Variants of a nanobody designed against a Nonlabens DUF695 protein

The starting design was a 124-residue nanobody set against the strands and adjoining loops of a DUF695 domain-containing protein from Nonlabens.

Target sequence: MADQIYLEDFDYFNGAKVLHYHEFATPQEVKDEFLTTLEIHALAICDYAGEETMLFYFNDDLDIVMEKEFMIPGQAKEDAATDFPGIDIQWKNK

Starting design: EVQLVESGGGLVQPGGSLRLSCAASGFTFSRYRMGWFRQAPGQEREFVALILAFSGRTVYSDSAKGRFTISRDNAKNTVYLQMNSLKPEDTGVYFCAAKRPTAGRFRPENIDYWGQGTQVTVSS

Predicted complex (target, then binder):
């Protein structure tokens, strides 16, 4: 069987430490600023050593396909909720 | 000091090709969305191409699709625009642009840093 890649197995992405994450049971769609529809399998909220908070959007290979920068994790959580209306994002903590 | 320095512009015949480069310094290049805008005399700056910081995903204007290719080399802090099948309407000053992935679309009013521009002229 091909190995499954799970977001919970990663502590860092691009040097940013994972603080919170969510893996969708069913892939979700979001439109980026150019109205391109992206298929999203997971989210991570990561921190660059106290500088910026990043919200990363992942495909099924755990490649980052979209990112947003915030000052604090709470802002990232609020923004993620606006991208996935009707979805109860249950953030897991690392 | 932040700098974006474009090069590679010039005069080319219709159907020709040019490769623009933009060398960046003074900021963490790998965290920035990079792109190109162009401006013909008397016109507003027009979006041409964008490459995202983390995914490397690319976005093109309708006029650029199929003819232009944006790429980046994070090791060299450089973004490129390969322009093929050039047309007279591609004539203008091409500006390198950098934006953090904060709120705001990749539009001139939201750009964090601009280059000085390089002239591209497509004429017989």
């Amino acid at each position: 069987m091909a190995d499954q890649i799970y977001l919970e197995d990663f502590d860092y992405f691009n040097g940013a430490k994972v603080l919170h994450y969510h893996e969708f049971a069913t892939p979700q769609e979001v439109k980026d600023e150019f109205l391109t529809t992206l298929e999203i399998h997971a989210l991570a909220i990561c921190d660059y050593a106290g500088e910026e908070t990043m919200l990363f959007y992942f495909n099924d290979d755990l490649d980052i396909v979209m990112e947003k920068e915030f000052m604090i994790p709470g802002q990232a959580k609020e923004d993620a909720a606006t991208d996935f209306p009707g979805i109860d994002i249950q953030w897991k903590n690392k | 000091e932040v700098q974006l320095v474009e090069s590679g512009g010039g005069l080319v015949q219709p159907g020709g090709s040019l490769r623009l480069s933009c060398a960046a310094s003074g900021f963490t290049f790998s965290r920035y969305r990079m792109g190109w805008f162009r401006q013909a005399p008397g016109q507003e700056r027009e979006f041409v191409a964008l490459i995202l910081a983390f995914s490397g995903r690319t976005v093109y204007s309708d006029s650029a699709k199929g003819r232009f290719t944006i790429s980046r080399d994070n090791a060299k802090n450089t973004v490129y625009l390969q322009m093929n099948s050039l047309k007279p309407e591609d004539t203008g000053v091409y500006f390198c642009a950098a934006k953090r992935p904060t709120a705001g679309r990749f539009r001139p009013e939201n750009i964090d840093y601009w280059g000085q521009g390089t002239q591209v002229t497509v004429s017989s």

All structures and binding effects here were computed, so experiments might disagree. Numbering runs sequentially along each chain, with no antibody scheme.

The binder met an acidic surface with Arg31 and Arg33 in CDR1, Arg57 in CDR2 and Arg100 in CDR3. Its Phe54 lay among target Met54, Phe56 and Ile64, while its Phe47, Leu50 and Val59 gathered around target Phe34. Each mutant was built on and compared with the best design so far, called the reference.

1. The first edit was arginine 57 to phenylalanine. The arginine had formed a salt bridge with target Asp32, touched Leu38 and hydrogen-bonded to the Val65 backbone. Predicted call: greatly reduced binding. No reliable pose emerged, perhaps because the ring could not replace those polar links in this background.

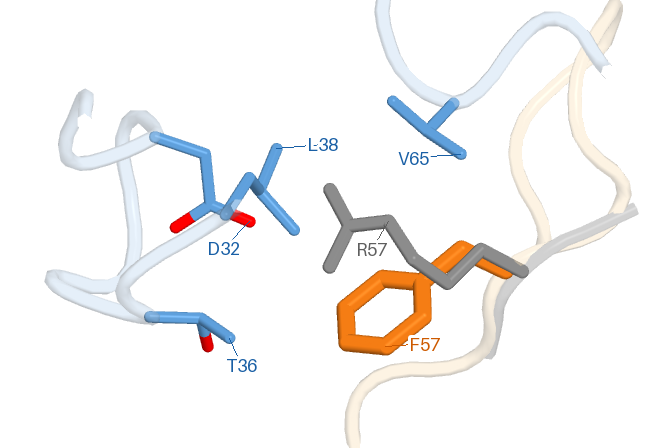
Arginine 57 to phenylalanine, overlaid on the earlier pose near target Asp32, Leu38 and Val65, with the old side chain gray, the new one orange and target residues blue. Dashes in these pictures mark polar contacts in a single prediction; the discussion ignores those that don't recur across predictions.

2. This mutant paired arginine 57 to phenylalanine with alanine 103 to valine, at a CDR3 position that had no steady contact. With both edits, the binder was predicted to grip the target far worse. Its placement was again uncertain, so adding valine was not enough to offset the change at 57.

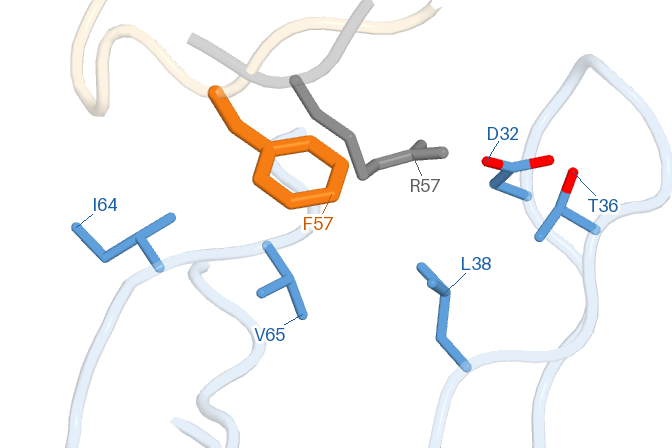
Arginine 57 to phenylalanine, with target Asp32, Leu38, Ile64 and Val65.

3. Arginine 57 to phenylalanine and alanine 103 to valine were joined by glycine 104 to glutamate and arginine 107 to alanine. In CDR3, Gly104 had only grazed target Glu33, and Arg107 had no lasting partner. For predicted binding, the set was highly beneficial, and it became the reference. Phe57 rested on target Val65, Val103 on target Phe70, and Leu52 on target Val65 and Glu67, although Arg33 lost its salt bridge to target Glu67. Only the edits at 104 and 107 distinguished this mutant from the previous one, yet neither new residue made steady contact. One or both may have changed the loop's preferred shape.

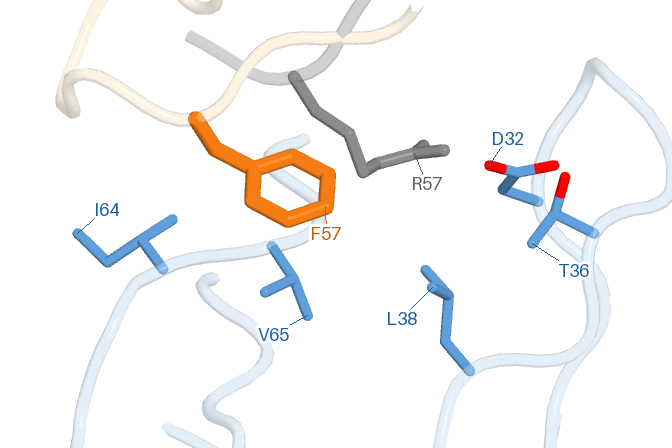
Arginine 57 to phenylalanine, beside target Asp32, Thr36, Leu38, Ile64 and Val65.

4. Valine 103 to glycine removed the side chain lying against target Phe70. The prediction was much weaker binding. Glycine held no contact, and binder Arg100 and Thr102 stopped pressing against target Glu69. A side chain here probably helped anchor CDR3, and glycine's flexibility may have added to the cost.

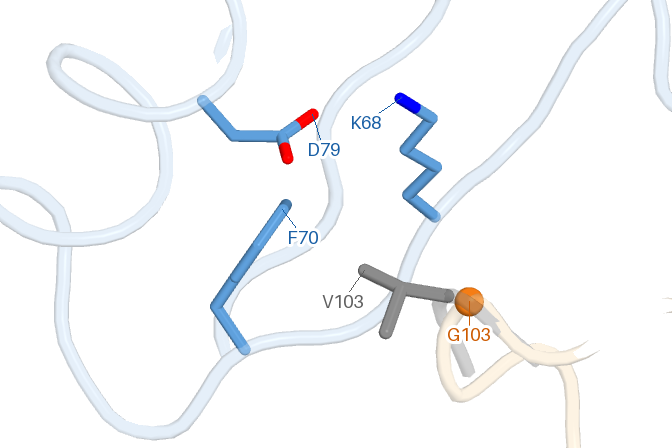
Valine 103 to glycine, with target Lys68, Phe70 and Asp79.

5. Arginine 33 to isoleucine came with arginine 105 to proline. Arg33 had paired with target Glu33 and leaned on Glu67, while Arg105 in CDR3 had touched the same Glu33 and bonded to its backbone. With these edits, the modelled grip was worse. Ile33 only brushed target Glu67, and Pro105 stayed against target Glu33 without the hydrogen bond. Losing positive charge beside that acid was a plausible cause, though the edits were not separated.

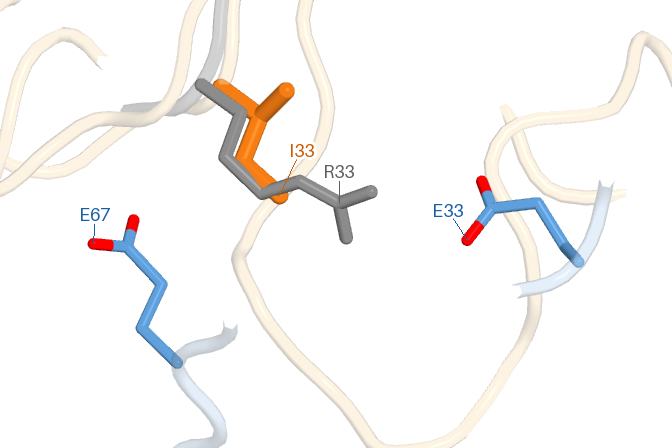
Arginine 33 to isoleucine, with target Glu33 and Glu67.

6. Alanine 53 to tyrosine enlarged a CDR2 residue whose backbone had hydrogen-bonded to target Glu67. For computed binding, the edit was very harmful, and it left no trustworthy pose. With the main chain so close to the target, there was probably no room for a ring.

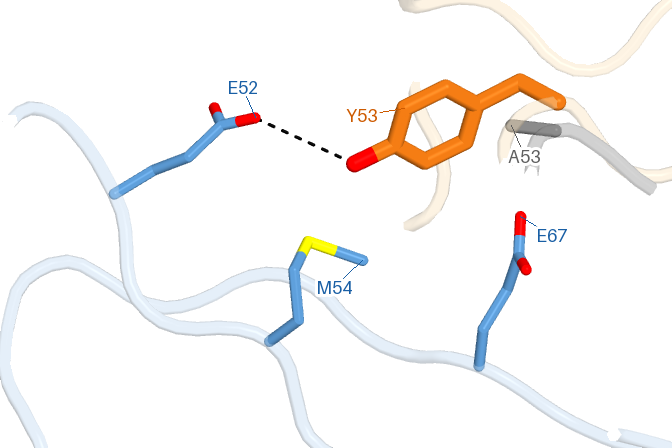
Alanine 53 to tyrosine, with target Glu52, Met54 and Glu67.

7. Next came threonine 102 to lysine and phenylalanine 106 to lysine, both in CDR3. Thr102 had touched target Glu69, and the Phe106 backbone had bonded to target Glu33. Predicted call: sharply reduced binding. Lys102 still reached Glu69, but binder residues 105 and 106 lost contacts with Glu33, and Val59 left target Phe34. Extra positive charge apparently could not make up for a poorer fit along that target loop.

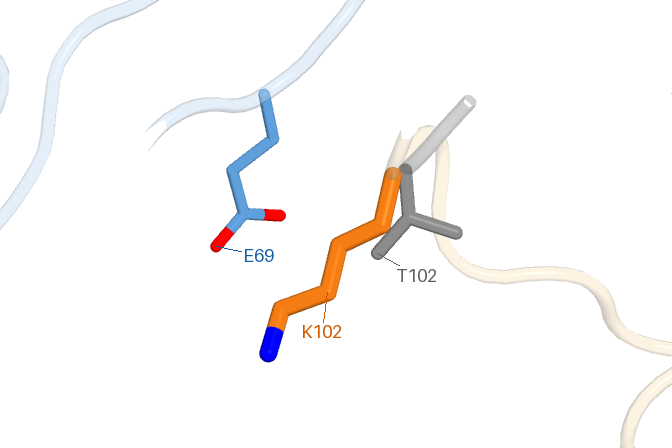
Threonine 102 to lysine, with target Glu69.

8. Phenylalanine 54 to methionine was combined with phenylalanine 57 to tryptophan. In the reference, the first ring sat against target Tyr48, Met54 and Phe56, and the second against target Val65. With this pair, the binder was expected to grip about the same, and the reference stayed. The methionine kept those neighbours and the backbone bonds to target Asn14 and Glu67, while the tryptophan covered target Val65 and Asp63. Both sites seemed to accept another sizeable hydrophobic side chain.

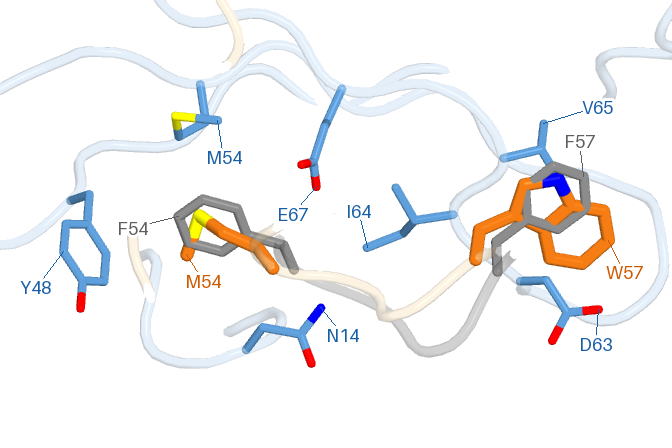
Phenylalanine 54 to methionine and phenylalanine 57 to tryptophan, with target Asn14, Tyr48, Met54, Asp63 and Val65.

9. Arginine 33 to serine, on its own, shortened the side chain that had spanned target Glu33 and Glu67. For predicted binding, it was harmful. Serine found no steady partner, binder Leu52 slipped off target Val65, and binder Pro101 came away from target Glu67. New hydrogen bonds from binder Ser55 to that glutamate did not compensate, suggesting that the arginine's charge and reach mattered.

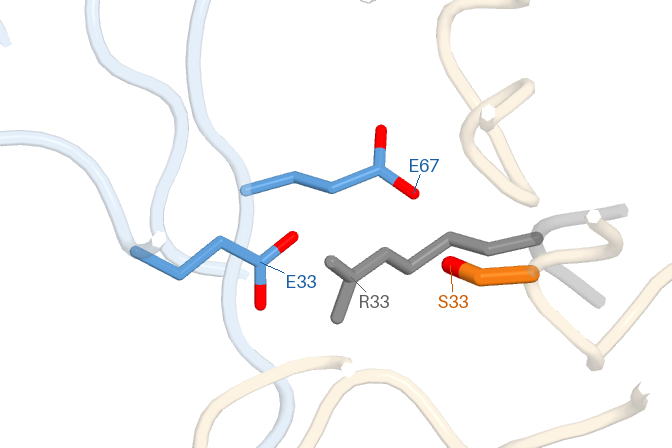
Arginine 33 to serine, with target Glu33 and Glu67.

10. This mutant carried threonine 102 to glycine and asparagine 110 to aspartate. Thr102 had rested on target Glu69, whereas Asn110, also in CDR3, had no regular contact. The computed result was a large drop in binding. Gly102 merely skimmed target residues 67 to 69, and binder Pro101 picked up target Met54 and Lys68. A looser loop or added negative charge near an acidic target could have been responsible.

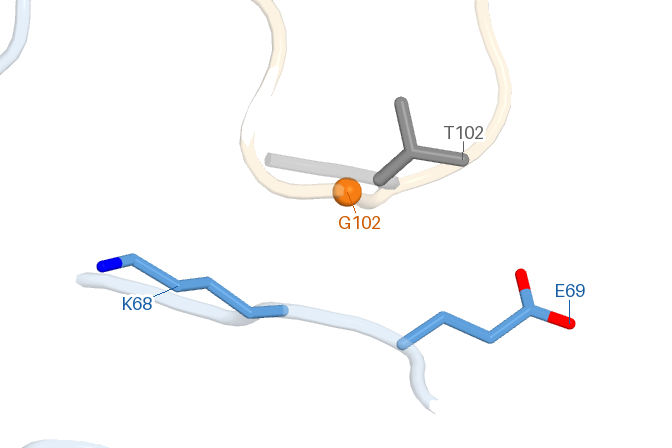
Threonine 102 to glycine, with target Lys68 and Glu69.

11. Leucine 52 to histidine and phenylalanine 54 to asparagine made CDR2 more polar. The leucine had touched target Val65 and Glu67, and the phenylalanine target Tyr48, Met54 and Phe56. With these edits, the predicted grip was far worse, and no dependable pose was found. Since methionine had been tolerated at 54, lost hydrophobic contact seemed likelier than a strict need for a ring, though either edit could have been the cause.

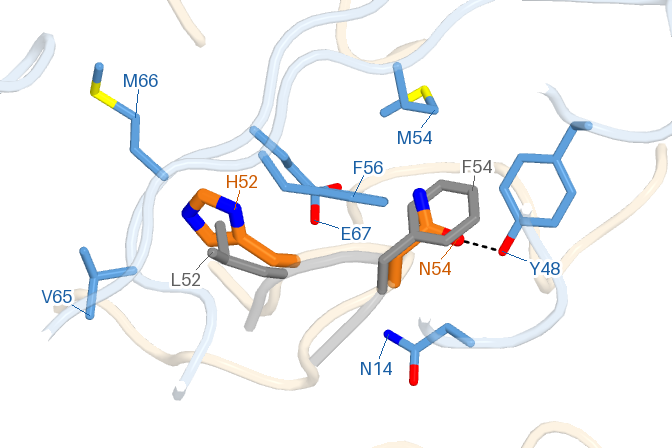
Phenylalanine 54 to asparagine and leucine 52 to histidine, with target Tyr48, Met54, Phe56, Val65 and Glu67.

12. The edits were serine 30 to valine, arginine 31 to valine, phenylalanine 57 to tyrosine and proline 101 to asparagine. Ser30 had grazed target Tyr48, while Arg31 had lain against it and paired with target Glu51 and Glu52. Phe57 had covered target Val65, and Pro101 had touched target Glu67 and shared a backbone hydrogen bond with Glu69. For modelled binding, the combination was severely harmful. The binder could not be placed reliably, so lost salt bridges and a less rigid CDR3 remained only possible explanations.

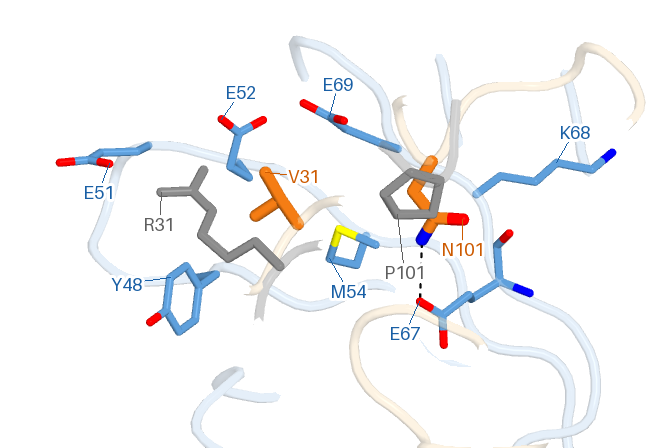
Proline 101 to asparagine and arginine 31 to valine, with target Tyr48, Glu51, Glu52, Glu67 and Glu69.

13. Valine 103 to threonine exchanged a methyl group for a hydroxyl next to target Phe70. Predicted call: essentially no change in binding, so the reference stood. Threonine kept the contact, probably because its branched shape closely resembles valine's.

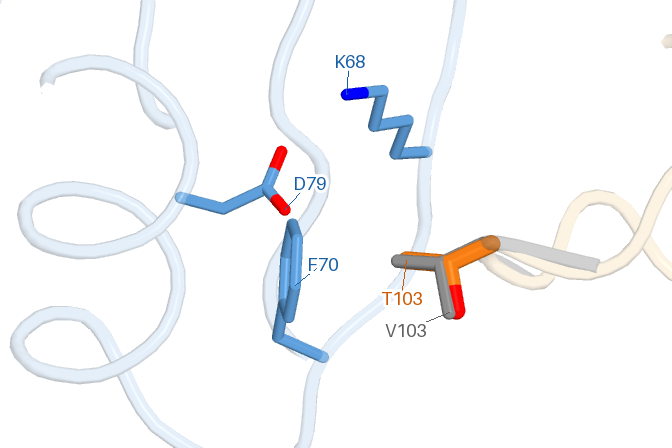
Valine 103 to threonine, with target Lys68, Phe70 and Asp79.

14. Leucine 50 to tryptophan enlarged a CDR2 side chain that had sat against target Phe34. With tryptophan, the binder was predicted to hold the target far less well. The ring touched both target Glu33 and Phe34, while binder Thr102 lost target Glu69. The bulk may have disturbed how the binder was seated, but the contacts alone did not explain so large a drop.

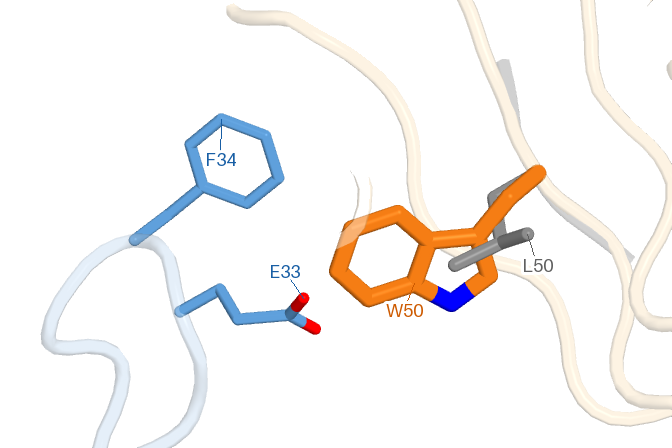
Leucine 50 to tryptophan, with target Glu33 and Phe34.

15. Serine 30 to glycine accompanied valine 103 to leucine. Ser30 in CDR1 had scarcely reached target Tyr48, and Val103 had met target Phe70. For predicted binding, the pair was beneficial, and it became the reference. Gly30 made no steady contact, while Leu103 spanned target Lys68 and Phe70, although binder Arg100 and Thr102 no longer lay snugly against target Glu69. Leucine's longer reach was a reasonable explanation, but the glycine could also have contributed.

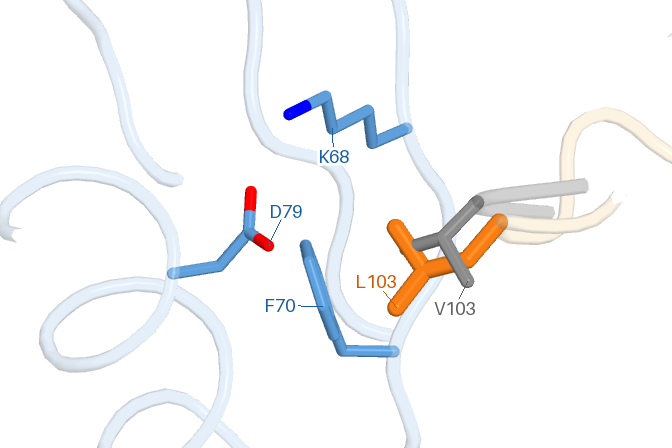
Valine 103 to leucine, with target Lys68, Phe70 and Asp79.

16. This mutant combined arginine 33 to asparagine, alanine 53 to isoleucine, phenylalanine 54 to tyrosine and phenylalanine 106 to isoleucine. Binder residues 33 and 106 had held target Glu33, the backbones of 53 and 54 had bonded to target Glu67, and Phe54 had occupied the hydrophobic patch. The prediction was greatly reduced binding, without a credible pose. That matched the earlier costs of removing Arg33 and enlarging Ala53, though no edit could be singled out.

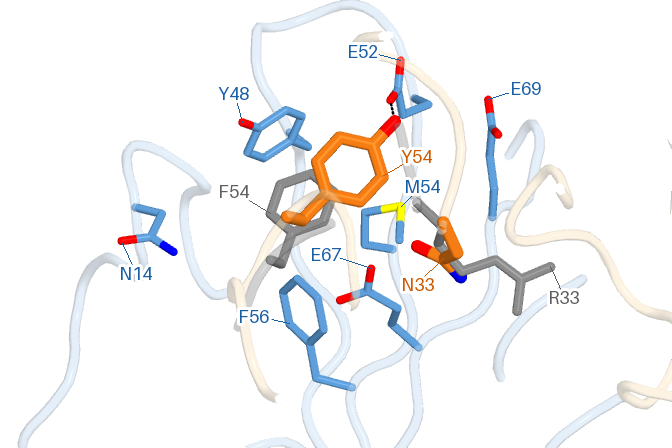
Phenylalanine 54 to tyrosine and arginine 33 to asparagine, with target Asn14, Tyr48, Met54, Phe56 and Glu67.

17. Arginine 31 to glycine came with phenylalanine 57 to histidine. The arginine had engaged target Tyr48, Glu51 and Glu52, and the phenylalanine target Val65. With both edits, the computed grip was much poorer. His57 still met Val65, but Gly31 lost the salt bridges and hardly reached Tyr48. This pointed toward position 31 without clearing the histidine.

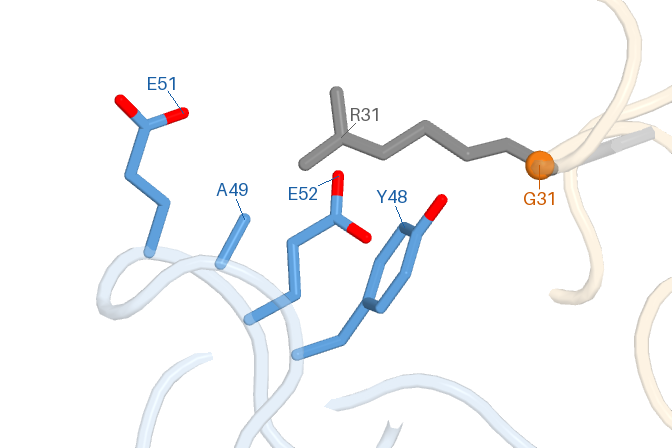
Arginine 31 to glycine, with target Tyr48, Glu51 and Glu52.

18. Glycine 56 to aspartate changed a CDR2 residue with no steady target contact. For predicted binding, the edit was beneficial, and it was carried into the reference. The aspartate had no steady partner either, so contacts did not explain the gain. An effect on the shape of the loop was one possibility.

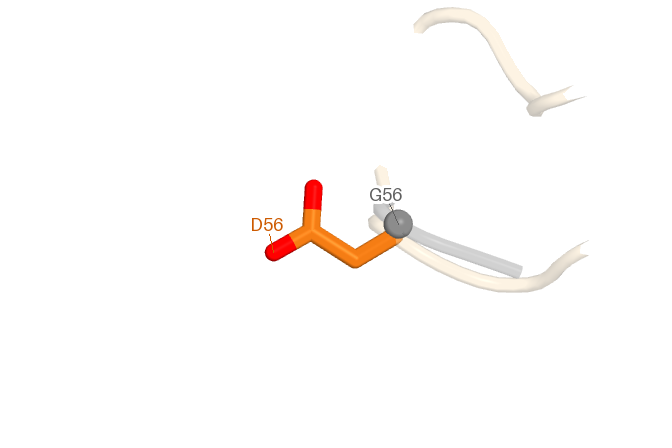
Glycine 56 to aspartate, with no target residue close enough to be drawn.

19. The edits were serine 55 to aspartate, arginine 100 to tyrosine, leucine 103 to isoleucine and arginine 105 to leucine. Ser55 had bonded to the backbone of target Ile64, and Arg100 had paired with target Glu52 and Glu69. Leu103 had touched target Lys68 and Phe70, and Arg105 target Glu33. Predicted call: far weaker binding, with the pose unresolved. Removing two arginines and adding an acid probably suited this acidic surface poorly, but the individual effects were unknown.

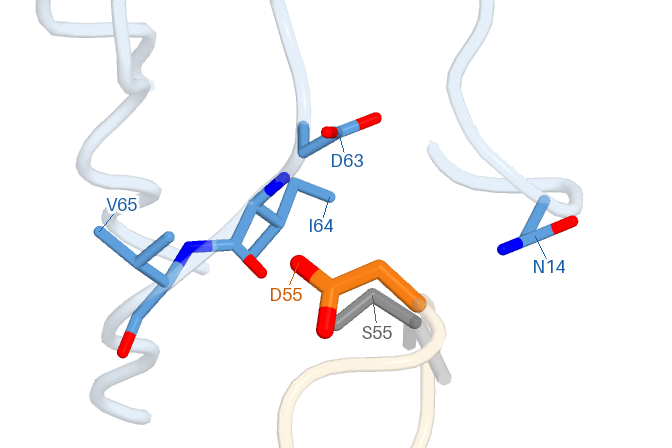
Serine 55 to aspartate, overlaid on the earlier pose near target Asn14, Asp63, Ile64 and Val65.

The best design overall was mutant 18, which had a confidently modelled interface and was predicted to bind far better than the start. It differed from the start by Gly30, Asp56, Phe57, Leu103, Glu104 and Ala107.

Final design: EVQLVESGGGLVQPGGSLRLSCAASGFTFGRYRMGWFRQAPGQEREFVALILAFSDFTVYSDSAKGRFTISRDNAKNTVYLQMNSLKPEDTGVYFCAAKRPTLERFAPENIDYWGQGTQVTVSS

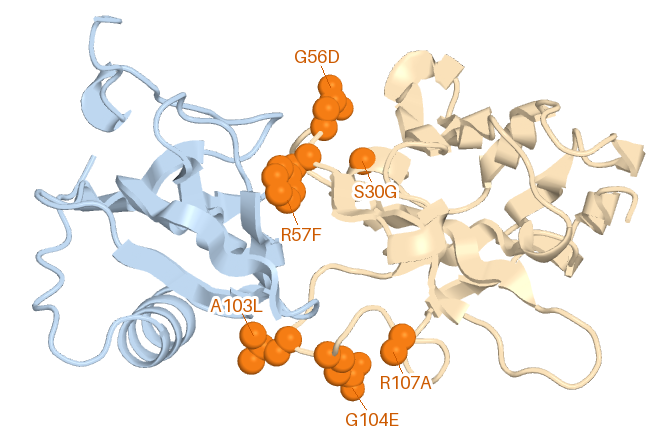
The whole final complex, with the target pale blue, the binder pale orange and side chains that differ from the start as orange spheres.

For this target, the predictions favored arginines placed directly against acids: binder Arg31 at target Glu51 and Glu52, Arg33 at target Glu33, and Arg100 at target Glu52 and Glu69. Of these, only Arg33 was tested alone. Placement seemed to matter more than net charge, since the best design was less positive than the start.

They also favored well-fitted hydrophobic contacts. Binder Phe47, Leu50 and Val59 surrounded target Phe34, and phenylalanine or methionine at 54 met target Tyr48, Met54 and Phe56. Leu52 and an aromatic residue at 57 covered target Val65, although Phe57 was favored only alongside the CDR3 edits. Position 103 needed a side chain that reached target Phe70, with valine, threonine and leucine all serving. Backbone hydrogen bonds from binder residues 53, 54, 101 and 106 completed the fit.

The predictions argued against large rings at binder positions 50 and 53, glycine at 103 and a short side chain at 33. Less directly, the combined edits warned against making 52 and 54 polar, removing Arg31, or replacing Thr102 and Phe106.